# Reading a nanobody interface, mutant by mutant

The target is the reductase component of 4-hydroxyphenylacetate 3-monooxygenase from Salmonella dublin: MQVDEQRLHFRDAMASLAAAVNIVTTAGHAGRCGITATAVCSVTDTPPSVMVCINANSAMNPVFQGNGRLCINVLNHEQELMARHFAGMTGMAMEERFHQPCWQNGPLGQPVLNGALAGLEGEISEVQTIGTHLVYLVAIKNIILSQDGHGLIYFKRRFHPVRLEMEAPV

The starting binder is a 118-residue nanobody: EVQLVESGGGLVQAGGSLRLSCAASGFTFSIRGLGWYRQAPGKQRVVVASILDTGIAYYPDSVKGRFTISRDNAKNTVYLQMNSLKPEDTAVYYCAKLRSIEDIYIHWGQGTQVTVSS

Folding the sequences together gives this model.
């Protein structure tokens, strides 16, 4: 298998890995930005830590690293449009994306999406370059949870709701 | 290889209409967002319409109500209908394959000139 074929096979395999949709945001002296991401993974709860992978060529990396803080916003099923804006699918400018009234700063000053399933604010403790991506290790310092909500996943390069089943009537 | 080929540009008098077309190849058209951008001399390239894979369209206020983006997935083609054209609409218009979660780059066509005379 040629190297290019192996990369294409890998991408197709990863498209089959259903993943939660997140918007990763930052605000501080280096600016304010955010990016839709599926490459978010819990690392440990002792202490609470997550990993986030961002393409190394993204212009947002200096903003994240300069601020040293971020929020992982775990999206619910009704937040697909916001996910598309922050993925760059609509052409909406970054500043305009944050002018929506659903954004408020959390205790660490990071943009938190109202109504998200969870908001995880943290401090970037380590950044590693692996191939085409930066891997951010984030020490979580503040957690906001929503009471209710269905999930949003990315699977086969499309957005899908993940709905909790209603109990059938007796 | 991604290819985006625009057509339909030209000279038109103010108040007139033009329809731009963009033939696309080299990617799975039906799952990607497409857009039309324009660039006036000395200005930055700015979005004038975008359309999701779902068919939902977005417009800045400057063209809302005058421009309509549409897509034909069977023909791998995206269109821009421009009505009530103004001299301020004079620019090079570019077709674009928009970003996705997997692809952080916008892919551009070669552009087509639209000139609106007063």

Residues are numbered sequentially along each chain, without an antibody numbering scheme. Every structure and binding effect here is computed, and none has been measured.

On one side of the site, a helical stretch of the target carrying L81, R84 and H85 leads into a loop containing G88, M89 and T90. The binder meets this region with CDR2 and the start of CDR3. Further along, CDR3 reaches the target's Y154, R157 and F159, then its polar N55 and N57. The starting design is our first running best.

## R32S + I104D + Y105E

Does R32S + I104D + Y105E raise predicted binding? It doesn't; it lowers it. In CDR3, I104 rests against the target's N55 and N57, whereas aspartate reaches only N55. Glutamate at 105 gives up tyrosine's hydrogen bond to N57, and position 32 in CDR1 has no steady contact either way. A looser hold on the asparagines may be responsible, but this mutant cannot single out a mutation.

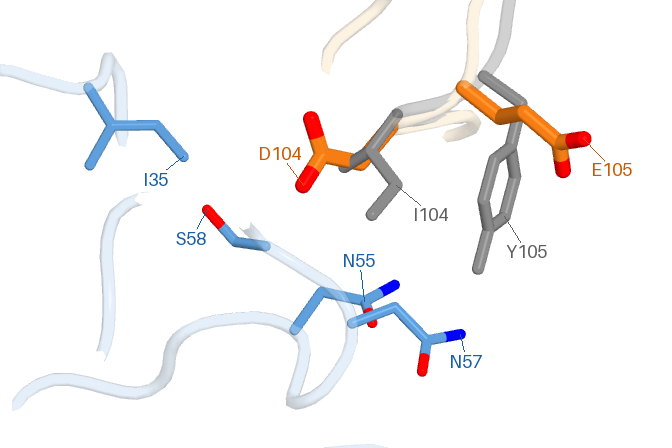
I104D and Y105E beside target N55, N57 and S58, with old side chains gray, new ones orange and target residues blue. Only one of the repeated predictions is pictured each time, with dashes for its possible hydrogen bonds; the text counts only contacts that most of the models share.

## Y58F + R99P + E102I

Is Y58F + R99P + E102I an upgrade or a downgrade? Neither; it is predicted to be a sideways move, and is not kept. Phenylalanine in CDR2 preserves the ring's contacts with target L81, H85 and T90, and proline still meets target G88. Isoleucine loses glutamate's hydrogen bond to target Y154 and only grazes R157. A loss at one position could be masking a gain at another.

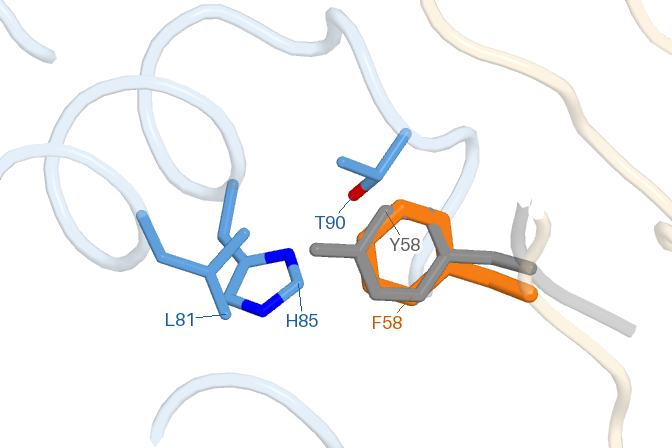
Y58F beside target L81, H85 and T90.

## Y105E

Does Y105E alone compromise binding? No, predicted binding is intact, though the running best stays unchanged. The hydrogen bond to target N57 disappears, so it seems dispensable. Suspicion for the first mutant's decline shifts toward I104D.

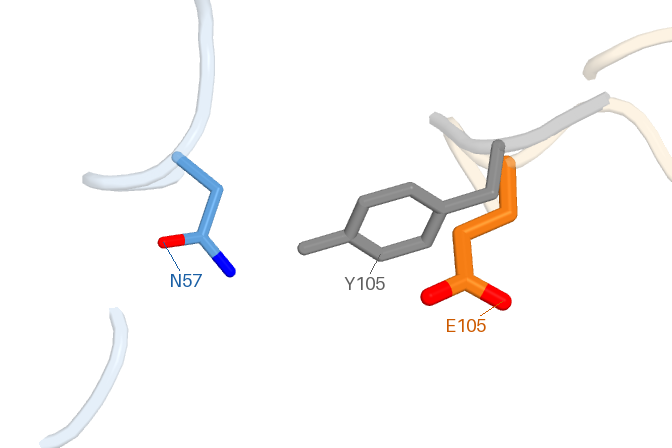
Y105E beside target N57.

## Y58F + R99G + Y105E

Does Y58F + R99G + Y105E raise binding? It doesn't; computed binding is flat, and nothing is carried forward. F58 keeps tyrosine's neighbors, G99 forms a backbone-to-backbone hydrogen bond with target G88, and E105 again lets go of target N57. The binder also loses its D53 salt bridge to R158 and its I104 contacts with the asparagines. Neither the hydroxyl at 58 nor the arginine side chain at 99 appears essential.

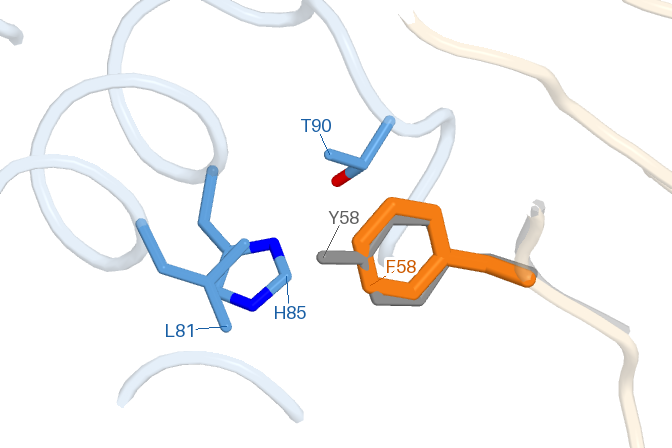
Y58F with target L81, H85 and T90 around it.

## I101P

For binding to the target, is I101P an upgrade or a downgrade? A large predicted downgrade. This CDR3 isoleucine nestles against target T36, Y154 and F159, while proline touches M89 and Y154. The binder's I31 also leaves R157, and its I104 leaves the asparagines. Proline is compact and restricts the backbone, so it may seat the loop poorly in this sequence.

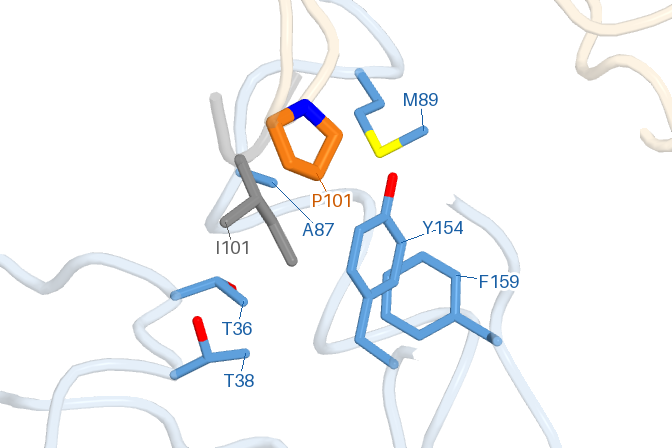
I101P among target T36, M89, Y154 and F159.

## L52W + D53Q + R99I

Does L52W + D53Q + R99I compromise binding? Yes, predicted binding suffers badly. In the running best, L52 lies against target R84 and M89, D53 forms salt bridges with R84 and R158, and the binder's R99 meets G88. The mutant cannot be placed reliably, so its contacts are unknown. Extra bulk at 52 and lost charge at 53 are plausible causes.

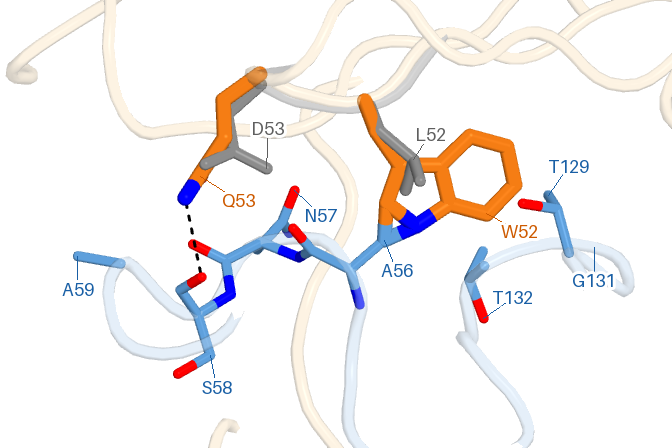
L52W and D53Q near target N57, S58 and T129, with the old binder laid onto the new pose.

## I56E + Y58F + I101P

Can I56E + Y58F + I101P raise binding? No, modelled binding falls. Position 56 in CDR2 goes from no steady contact to brushing target L81, and F58 keeps the same partners. P101 meets target A87 and Y154 but lacks isoleucine's contacts with T36 and F159. Given its effect alone, proline is the likeliest cause.

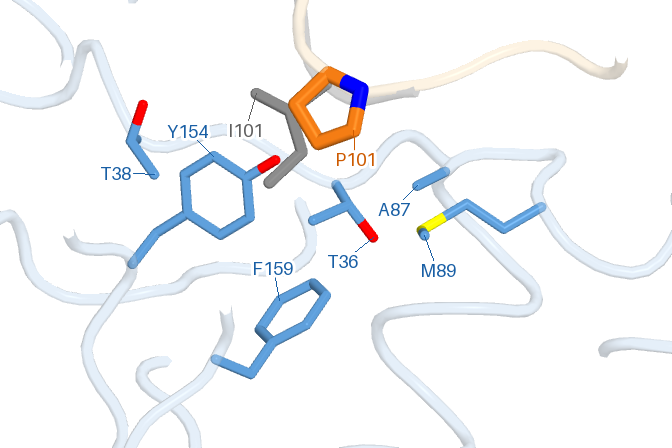
I101P near target T36, A87, Y154 and F159.

## I104Q

Is I104Q a step up or a step down? A step down, by prediction. Isoleucine sits against target N55 and N57, whereas glutamine only skims I35, T36 and N55, and the binder's Y105 loses its hydrogen bond. Together with I104D, this suggests a preference for a nonpolar side chain. Contacts alone do not explain it, since an earlier mutant sheds those of I104 without a net cost.

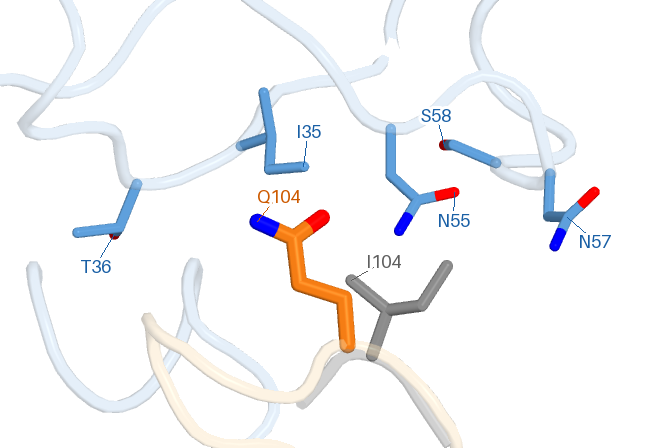
I104Q beside target I35, T36, N55 and N57.

## S50H + D53Q + L98Q

Does S50H + D53Q + L98Q weaken binding? Yes, the predicted loss is large. In the running best, S50 in CDR2 hydrogen-bonds to the backbone of target T90, L98 in CDR3 leans on M89 and T90, and D53 pairs with the target's arginines. No trustworthy pose emerges for the mutant. Histidine may crowd the target loop, while the glutamines remove a charge and a hydrophobic surface, but these effects cannot be separated.

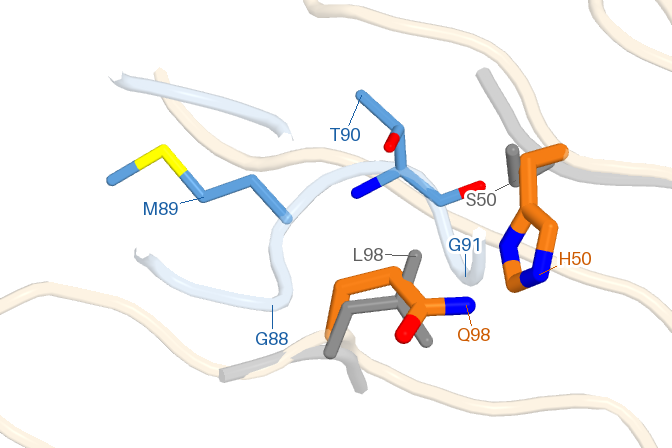
S50H and L98Q by target G88, M89, T90 and G91.

## S50D + Y58F + S100V

Does S50D + Y58F + S100V improve binding? It doesn't; predicted binding drops sharply, and the binder's placement becomes uncertain. Beforehand, the binder's S50 and Y58 both touch target T90, and its S100 in CDR3 lightly brushes A87 and M89. Because Y58F is tolerated elsewhere, the serine replacements are the stronger suspects. Aspartate's charge or valine's branching may fit poorly against this stretch of the target.

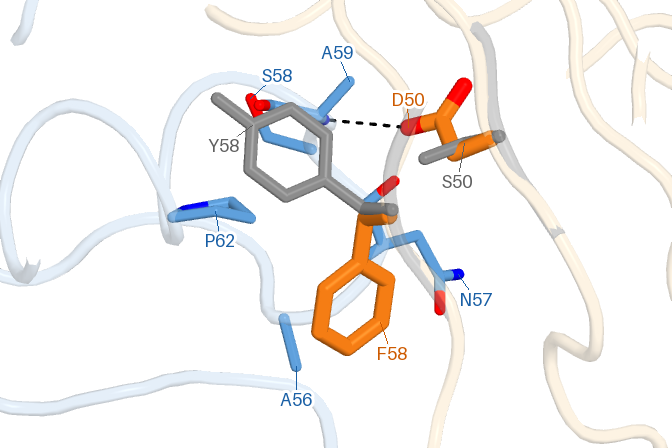
S50D and Y58F near target N57, S58 and P62, with the old binder laid onto the new pose.

## E102Y

Is E102Y an upgrade or a downgrade? A computed downgrade. This CDR3 glutamate hydrogen-bonds to target Y154 and lies against R157. Tyrosine still touches Y154, but hydrogen-bonds to target T38 instead and leaves R157. The new bond apparently cannot make up for what the bulky ring disturbs.

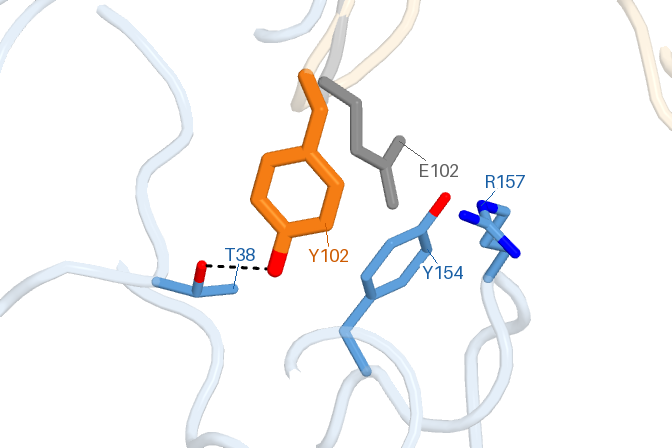
E102Y among target T38, Y154 and R157.

## G55L + L98M + I101P

Does G55L + L98M + I101P compromise binding? It doesn't; it strengthens predicted binding, and this mutant becomes the running best. Position 55 in CDR2 has no steady contact before or after. M98 keeps leucine's partners, target M89 and T90, while P101 retains only Y154. Elsewhere, the binder's Y58 gains contact with target E96.

These contacts do not readily explain the gain. I101P is harmful alone, so its effect may depend on its companions. Perhaps flexible methionine accommodates the stiffer loop, but neither L98M nor G55L is tested separately.

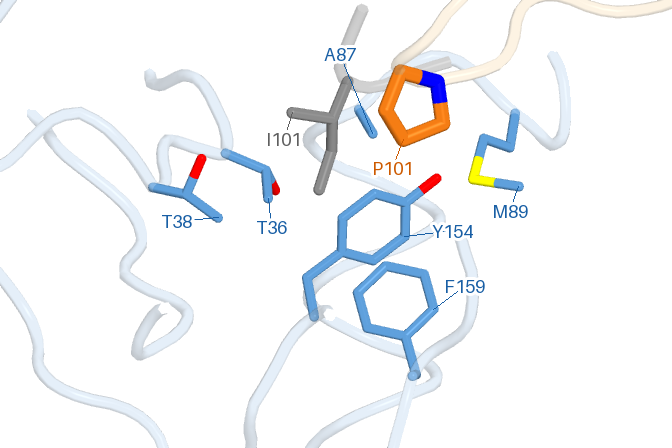
I101P with target T36, M89, Y154 and F159.

## E102F

Does adding E102F to the new running best raise binding? No, it lowers predicted binding. Phenylalanine touches target R157 but loses both the contact and the hydrogen bond with Y154, and the binder's R99 slips off G88. As with tyrosine, an aromatic ring seems a poor substitute for a flexible acid here.

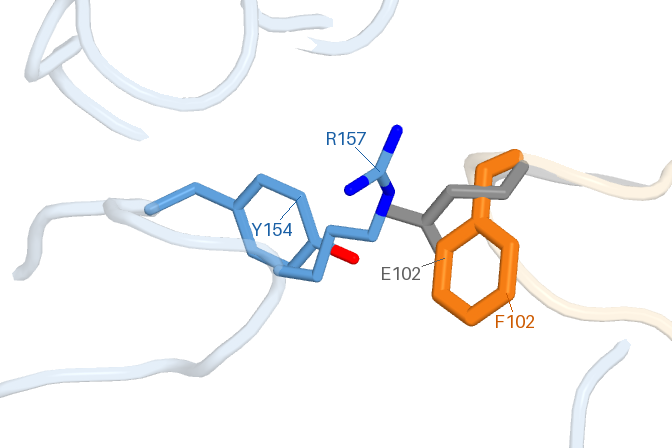
E102F beside target Y154 and R157.

## P101T

Is P101T an upgrade or a downgrade? A steep downgrade in modelled binding. Threonine keeps proline's contact with target Y154 and adds a hydrogen bond to it. The binder's E102 gains a salt bridge to R157 but stops resting on Y154, and its L52 leaves M89. New polar bonds are no guarantee of improvement, and this version of the loop may rely on proline's rigidity or nonpolar surface.

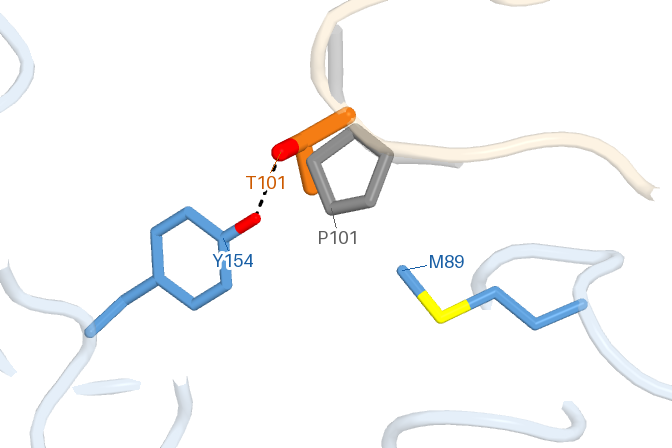
P101T beside target M89 and Y154.

## M98T

Does M98T compromise binding? Yes, severely, according to the prediction. Methionine spans target M89 and T90. Threonine touches M89 and hydrogen-bonds to its backbone but no longer reaches T90, which the binder's Y58 also loses. A longer, nonpolar side chain probably covers this loop better.

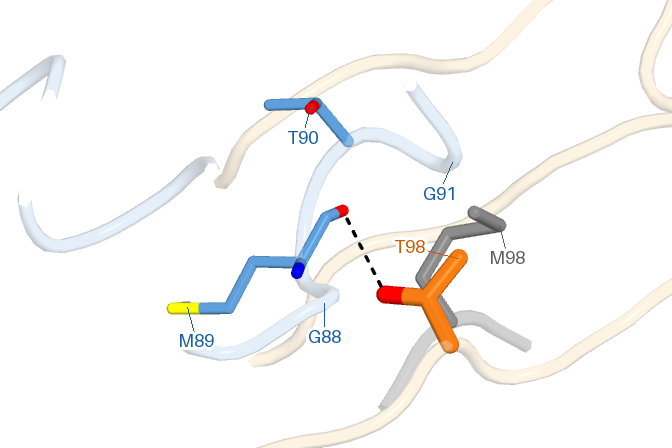
M98T by target G88, M89, T90 and G91.

## R99P

Does R99P raise predicted binding? It does, and it joins the running best. Proline touches target G88 just as arginine does. The changes lie elsewhere: the binder's Y58 trades target E96 for contact and a hydrogen bond with H85, its M98 leaves T90, and its R32 comes close to R157. Proline may steady a useful CDR3 shape. Its earlier, neutral appearance comes in a different background and alongside other mutations.

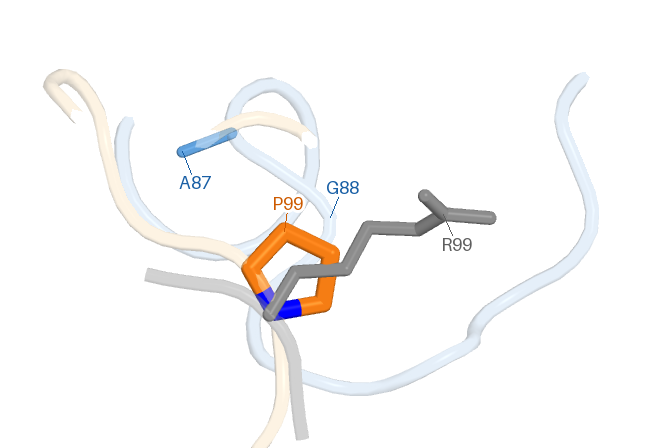
R99P beside target A87 and G88.

## R32S

For binding to the target, is R32S an upgrade or a downgrade? A slight predicted upgrade, and it is kept. In the running best, R32 lies against target R157 and hydrogen-bonds to its backbone and to Y154, bringing positive charges together. Serine makes no steady contact, and the binder's Y58 loses its hydrogen bond to H85. Relief from charge repulsion may narrowly outweigh the lost bonds.

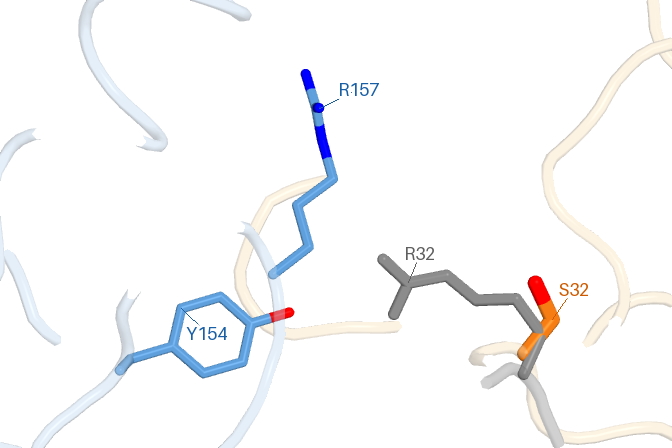
R32S beside target Y154 and R157.

## R32S + G55L + L98M + R99P + I101P

The best design overall carries these mutations and is predicted to bind far better than the start, with a confidently modelled interface.

Its sequence is: EVQLVESGGGLVQAGGSLRLSCAASGFTFSISGLGWYRQAPGKQRVVVASILDTLIAYYPDSVKGRFTISRDNAKNTVYLQMNSLKPEDTAVYYCAKMPSPEDIYIHWGQGTQVTVSS

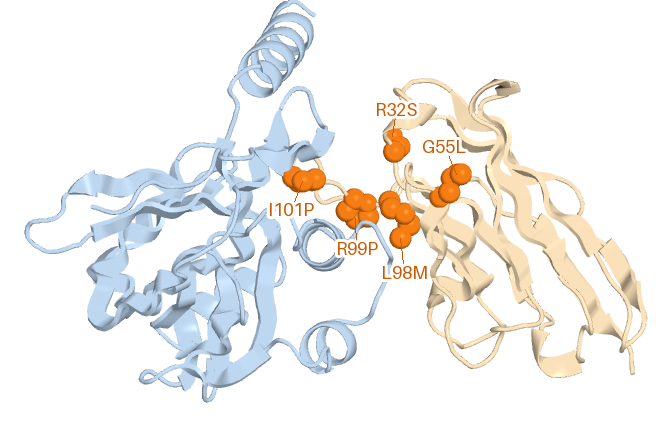
The whole final complex, with the target pale blue, the binder pale orange and side chains that differ from the start shown as orange spheres.

So what does this target want from a binder? In CDR2, the predictions favor keeping a small hydrogen-bonding serine at 50 for the backbone of target T90, leucine at 52 against R84 and M89, and an acid at 53 paired with R84. The evidence for these comes from combined mutations. An aromatic ring at binder position 58 covers target H85 and T90, and its hydroxyl appears optional.

In CDR3, they favor a long nonpolar side chain at 98 against target M89, proline at 99 against G88, glutamate at 102 for Y154 and R157, and isoleucine at 104 beside N55 and N57. Proline at 101 sits against target A87, Y154 and F159, but is favored only in the company of G55L + L98M. Binder position 105 is more forgiving.

The predictions argue against aromatic rings at 102, threonine at 98 or 101, polar replacements at 104 and, mildly, a positive charge at 32 when it sits close to the target's R157.